# A nanobody against ribosome-binding factor A

The starting design is a 122-residue nanobody that lies along a helix of ribosome-binding factor A from Gammaproteobacteria, with its CDR3 loop reaching across to the neighboring strands. All structures and binding outcomes here are computer predictions, not measurements.

Target sequence: MPPKEFSRARRVADQLRRELAEMLLREVNDPRFAGVTLSEVEVSRDLSHAKVFVTLPADADVTATIKALNNASGYLRRGLAQRLHLRYLPQLRFKHDTALERAHRLSELIDRAVAEDERRGRGPGGRGDGREG

Starting nanobody: QVQLVETGGGLVQAGGSLRLSCAASGNIAGANILGWYRQAPGKQRELVAAISSTGFPIYADSVQGRFTISRDNAKNAVYLQMNSLTPEDTAVYFCNAIYFYSTFDGDHEVYWGQGTQVTVSS

Modelled complex:
Amino acid sequence: MPPKEFSRARRVADQLRRELAEMLLREVNDPRFAGVTLSEVEVSRDLSHAKVFVTLPADADVTATIKALNNASGYLRRGLAQRLHLRYLPQLRFKHDTALERAHRLSELIDRAVAEDERRGRGPGGRGDGREG
Amino acid sequence: QVQLVETGGGLVQAGGSLRLSCAASGNIAGANILGWYRQAPGKQRELVAAISSTGFPIYADSVQGRFTISRDNAKNAVYLQMNSLTPEDTAVYFCNAIYFYSTFDGDHEVYWGQGTQVTVSS
């Protein structure tokens, strides 16, 4: 029986968020990353890829900062590997997180999930509203 | 398995307020997205409000500024505070929970409540 990937991807995402945030704050001395704050990390089910959402200071050059983070992703990934002792370490992709983009992303996740659920006959008024075990 | 039960619906006069509650039988703290939908007679179901696991809310334009969604993971509940109600808010309101195996891939489970009627009289 494979590991519980549901729980594993969530745990890895939480670990990455905490450890990468600490690493950026305390260990990486690149002034381009000053004030970068991690908001969310999403990890693929097979643990091969991670999207890292960041917020930036109001006066930051967003394009340049995101590009610098992504150019440094291999370096950051290797540092994380040492901190986490993980057998599988996702490749990192950094994305700017604004309130507008966060709302758009949340809406898209909802729309896709609900549309799929409706196609399977599980929307409001459906029988077996909860999932069978 | 998660069962959701809405309460707090009823009849209210225009300009009034109601607070809907949704109690879960399962662990709601694990839900990535909690939401409220409504469906008026003859209309399609529409999203009213949703809130992420980090507390980030979104609202339909028609309710922005009047409704507030909140979640209380300790009480295993999600709420919808509805103020300045109008007859156009009359609908059956449904609680909804979405659990993702991975938001990266979008793999998910969706759960719905049975609904609670809200009627706003003019």

Numbering runs sequentially along each chain, not by an antibody scheme. The binder's Ile33, Phe56, Ile58, Ile98 and Phe100 line the helix, which presents target Leu106, Leu109, Ile110 and Ala113. Binder residues 102 to 105 meet the target around Glu42 to Arg45, while framework residues touch its tail.

Each candidate is made from and compared with the current lead, initially the starting design. Its replacements carry forward only if it takes the lead.

## CDR2 and the tip of CDR3

The binder's Phe56, in CDR2, rests on target Ala99, Arg102 and Ala103. Is Phe56Lys affinity-enhancing, affinity-reducing or neutral?

Affinity-reducing, by prediction. Lysine only grazes target Leu106, and its flexible, charged chain probably covers this patch less well than a ring.

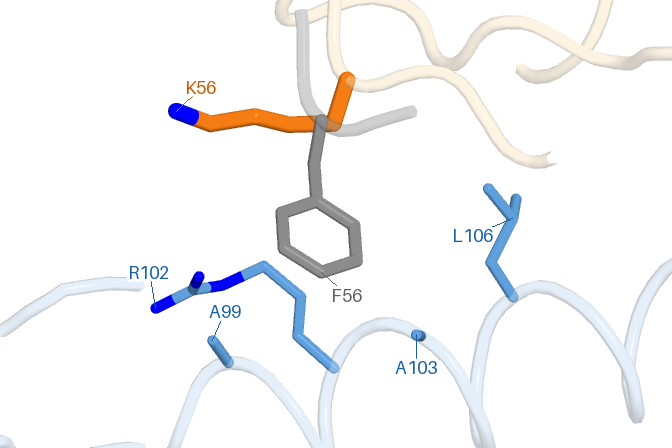
Phe56Lys, with the old side chain gray, the new one orange, and target Ala99, Arg102, Ala103 and Leu106 blue. Dashes in these pictures mark polar contacts in a single prediction; the text goes by what most predictions agree on, which may be fewer bonds.

In CDR3, Thr103 hydrogen-bonds to target Glu42 and touches Leu109. Does Thr103Arg make the nanobody bind better?

No, it is predicted to bind worse. Arginine forms salt bridges with target Glu40 and Glu42, but leaves Leu109 and approaches Arg105. Repulsion and lost packing may outweigh the new bridges.

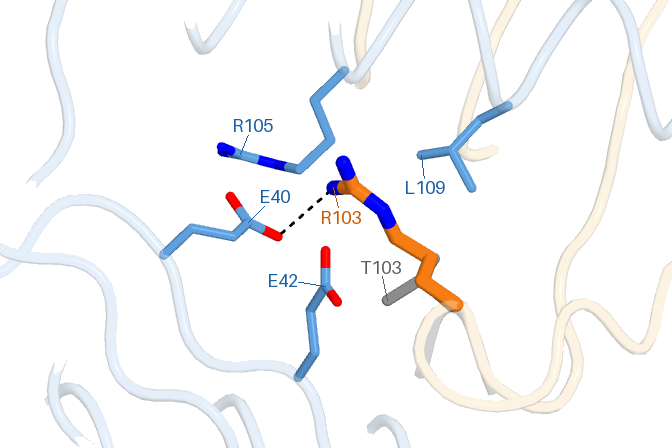
Thr103Arg beside target Glu40, Glu42, Arg105 and Leu109.

The binder's Phe56 covers the helix around target Ala103, while its Ser102 bonds to the backbone of target Val43 and touches target Arg45. What is the expected effect of Phe56Leu with Ser102Asp?

The pair is expected to diminish binding greatly. No reliable placement of the nanobody emerges, so contacts cannot explain the loss or assign it to either replacement.

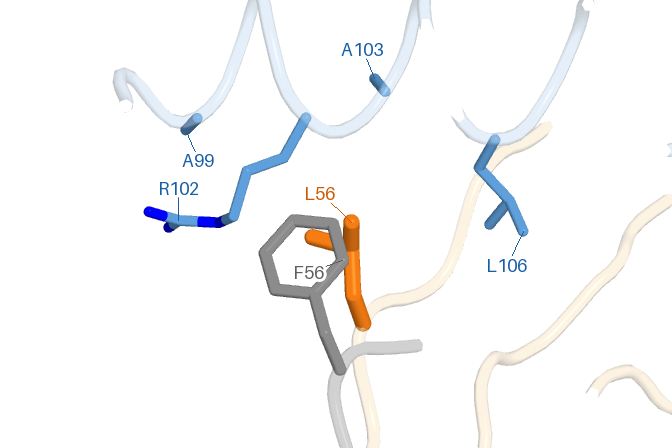
Phe56Leu with target Ala99, Arg102, Ala103 and Leu106.

## The helix and the target's N-terminal region

His108, in CDR3, lies against target Ala113 and Glu116, bonding to the Ala113 backbone. What is the binding outcome of His108Pro?

A predicted improvement, and this candidate becomes the current lead. Proline keeps both neighbors, losing the old hydrogen bond while its backbone gains one to target Arg120. Its rigid ring may also steady the loop.

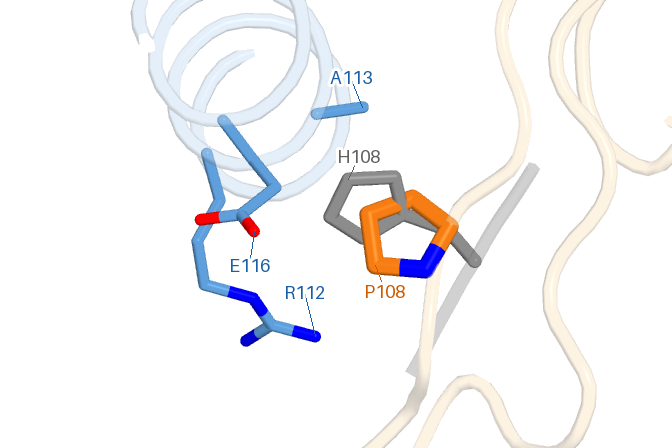
His108Pro against target Arg112, Ala113 and Glu116.

In the current lead, CDR3's Phe100 sits on target Leu109, Arg112 and Ala113. Is Phe100Val harmful or helpful?

Very harmful, the prediction suggests. Of those three contacts valine keeps only Leu109, its backbone bonds to target Arg10, and the nanobody shifts. A short branched chain seems unable to span the surface the ring covers.

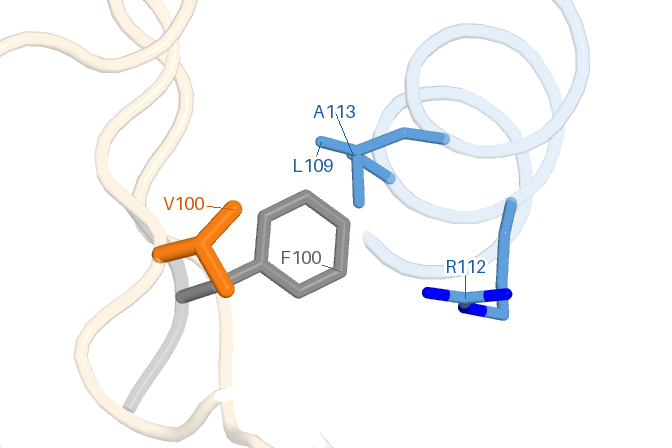
Phe100Val with target Leu109, Arg112 and Ala113.

Gly30, in CDR1, bonds through its backbone to target Arg10. Does Gly30Asn count as enhancing, reducing or neutral?

Neutral for predicted affinity, so glycine stays. Asparagine retains that bond, touches target Glu5 and Phe6, and bonds to the Glu5 backbone. The contacts do not explain why these additions bring no gain.

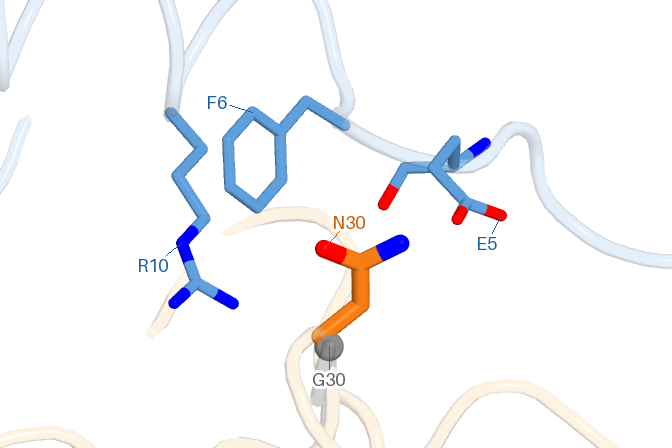
Gly30Asn near target Glu5, Phe6 and Arg10.

The binder's Thr103 contacts target Glu42 and Leu109, and Val110, later in CDR3, touches target Ala113 and Asp117. Do Thr103Arg and Val110Lys together improve binding?

No, modelled binding is far worse. Lysine forms a salt bridge with target Asp117 and bonds to the Ala113 backbone, but the nanobody moves, and arginine settles against target Ala9, Ser44 and Arg45. Losing threonine's contacts may contribute, as it appears to alone; lysine's own effect is untested.

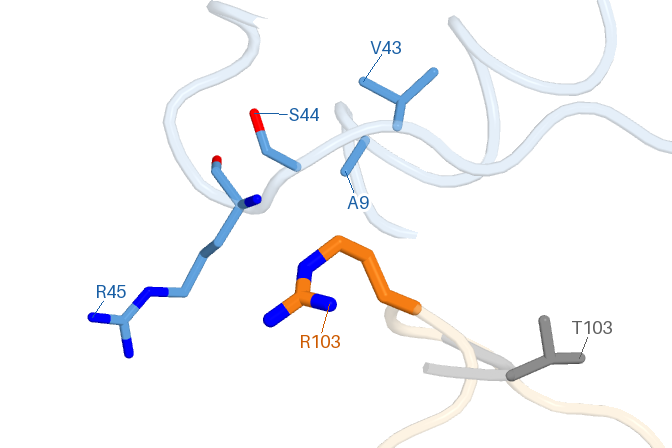
Thr103Arg, with the old binder laid onto the new pose, near target Ala9, Val43, Ser44 and Arg45.

Tyr99, in CDR3, has no consistent contact with the target. What effect is expected from Tyr99Asn?

It is expected to weaken binding sharply. Asparagine bonds to target Arg10, but the nanobody repositions and its Ile33 and Phe100 lose some helix contacts. Tyrosine may support the loop's shape from within.

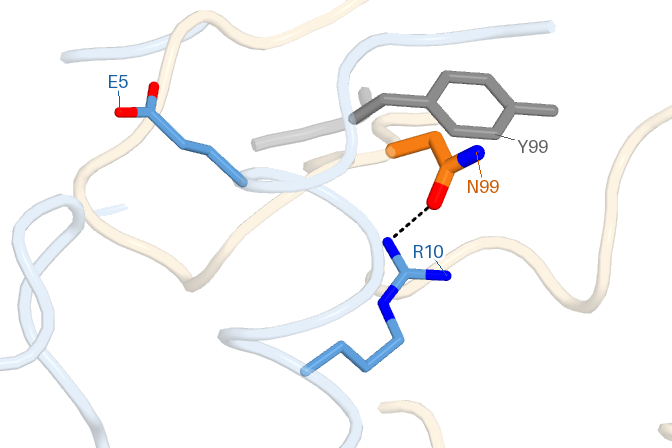
Tyr99Asn with target Glu5 and Arg10.

## The helix's hydrophobic face

Ile33, in CDR1, nestles against target Leu106, Leu109 and Ile110. What does Ile33Ala do to binding?

No meaningful shift is predicted, and isoleucine stays. Alanine reaches only target Ile110, suggesting that the other two contacts are dispensable here.

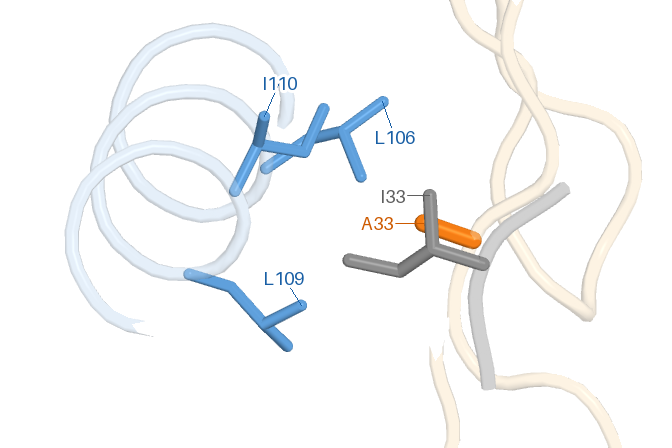
Ile33Ala facing target Leu106, Leu109 and Ile110.

The binder's Phe100 ring spans target Leu109, Arg112 and Ala113. Does Phe100Glu help or harm?

It harms predicted binding badly. Glutamate abandons the helix and hydrogen-bonds to target Ser7. A carboxylate is probably a poor match for this largely nonpolar patch, even with target Arg112 nearby.

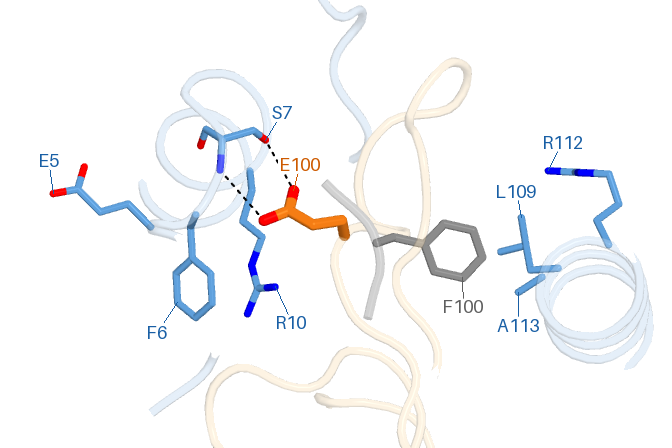
Phe100Glu with target Ser7, Arg10, Leu109, Arg112 and Ala113.

Ala50, in CDR2, just brushes target Leu106 and Ile110. Is Ala50Ser enhancing, reducing or neutral?

Strongly affinity-reducing, as computed. Serine bonds to target Arg102 in an altered pose, and the binder's Ile33 and Ser52 lose helix contacts. A hydroxyl beside the hydrophobic face may favor a different placement where it finds a polar partner.

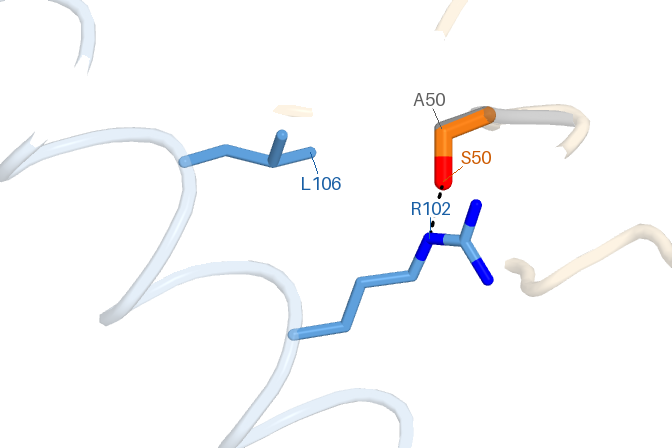
Ala50Ser, with the old binder laid onto the new pose, near target Arg102 and Leu106.

## The strands and neighboring loops

At the CDR3 tip, Phe104 touches target Glu42, Val43, Ser44, His49 and Lys51. Does Phe104Ile make the nanobody bind better?

Yes, predicted binding goes up, and Ile104 joins Pro108 in the current lead. Isoleucine keeps all those contacts except His49, and binder Ser102 now touches target Ser44. A smaller hydrophobic group may let the tip settle more snugly.

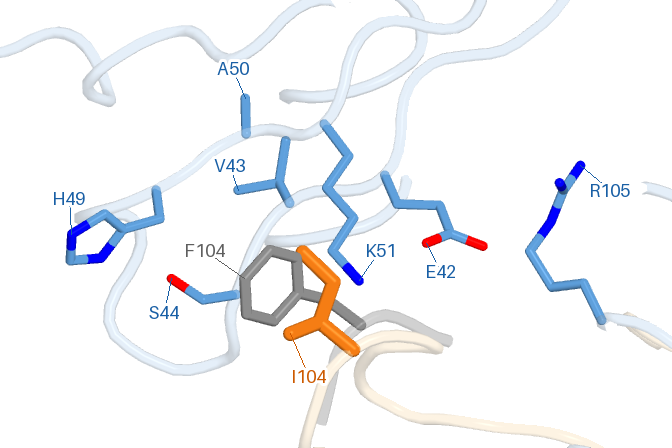
Phe104Ile among target Glu42, Val43, Ser44, His49 and Lys51.

Tyr101, in CDR3, leans on target Ser7, Ala9 and Arg45, and its backbone bonds to Ser7. What is the expected effect of Tyr101Gln?

It is expected to diminish binding greatly. Glutamine adds a bond to the backbone of target Ser7 but loses the ring's packing. The nanobody shifts, and its Thr103 loses the bond to target Glu42. In this lead, the ring seems to help hold CDR3 in place.

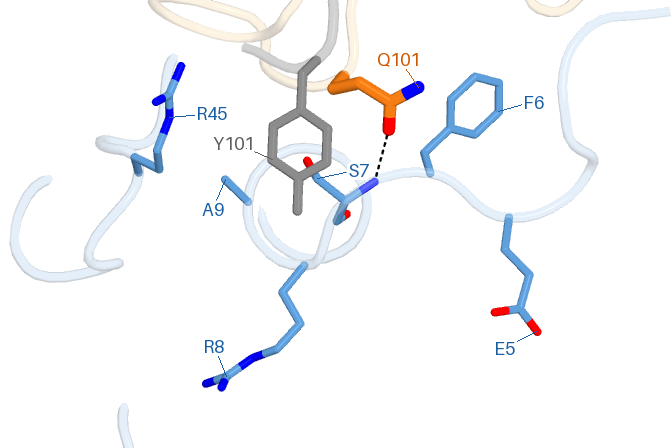
Tyr101Gln near target Phe6, Ser7, Ala9 and Arg45.

The binder's Phe100 covers target Leu109, Arg112 and Ala113, while its Tyr101 meets target Ser7, Ala9 and Arg45. What is the binding outcome of Phe100Tyr with Tyr101Gln?

A predicted improvement, and both enter the current lead. Tyr100 preserves the ring's packing and adds hydrogen bonds to target Arg112 and the backbones of Leu109 and Ala113. Gln101 keeps the backbone bond to target Ser7 and touches target Arg45.

Because Tyr101Gln alone fares poorly, the added hydroxyl appears to make the difference, perhaps by anchoring the loop. Phe100Tyr is not tried alone, so whether glutamine helps or is merely tolerated remains open.

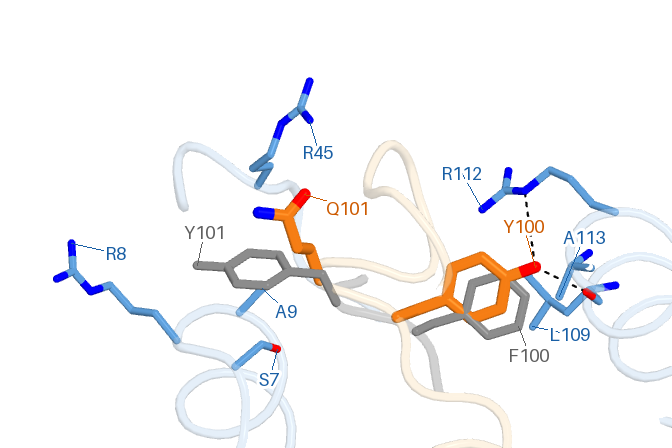
Phe100Tyr and Tyr101Gln with target Ser7, Ala9, Arg45, Leu109, Arg112 and Ala113.

Asn32, in CDR1, makes only glancing contact with target Arg10. Is Asn32Asp harmful or helpful?

Harmful, according to the prediction. Aspartate forms a salt bridge with target Arg10, but binder Tyr100 loses its packing on target Arg112 and its bond to Ala113, and binder Asn27 stops packing against target Lys4. The bridge may pull the loops away from a better fit.

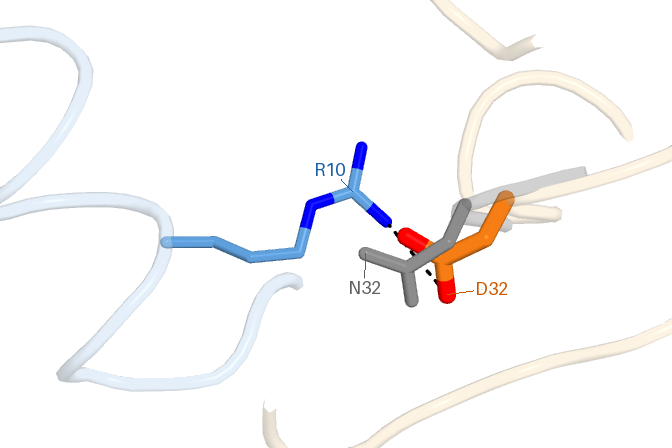
Asn32Asp beside target Arg10.

## The whole interface

The best design carries His108Pro, Phe104Ile, Phe100Tyr and Tyr101Gln. It is predicted to bind far better than the start, with a confidently modelled interface.

Final nanobody: QVQLVETGGGLVQAGGSLRLSCAASGNIAGANILGWYRQAPGKQRELVAAISSTGFPIYADSVQGRFTISRDNAKNAVYLQMNSLTPEDTAVYFCNAIYYQSTIDGDPEVYWGQGTQVTVSS

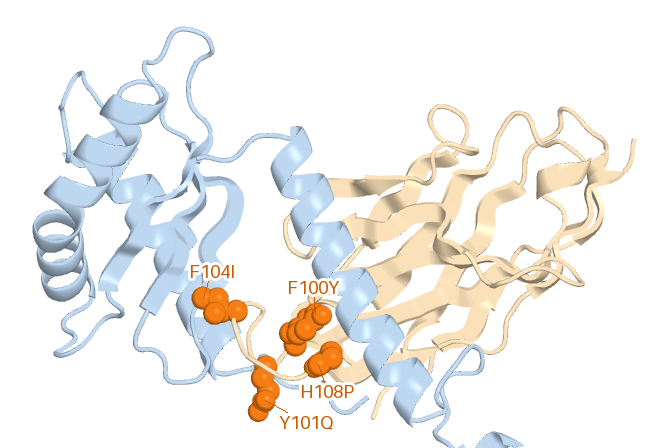
The final complex, with the target pale blue, the binder pale orange, and side chains that differ from the start as orange spheres.

Along the helix, the predictions favor aromatic rings at binder positions 56 and 100, a small nonpolar alanine at 50, and proline at 108. By the strands, they favor threonine over arginine at 103 and isoleucine over phenylalanine at 104. They also favor keeping Tyr99, and support Gln101 only alongside Tyr100. Positions 30 and 33 tolerate the replacements tried.

They disfavor shrinking or charging position 100, putting lysine at 56, and adding a hydroxyl at 50. None of the candidates whose replacements form salt bridges, at 32, 103 or 110, improves predicted binding. This target appears to reward new polar contacts only when the existing packing and pose are preserved.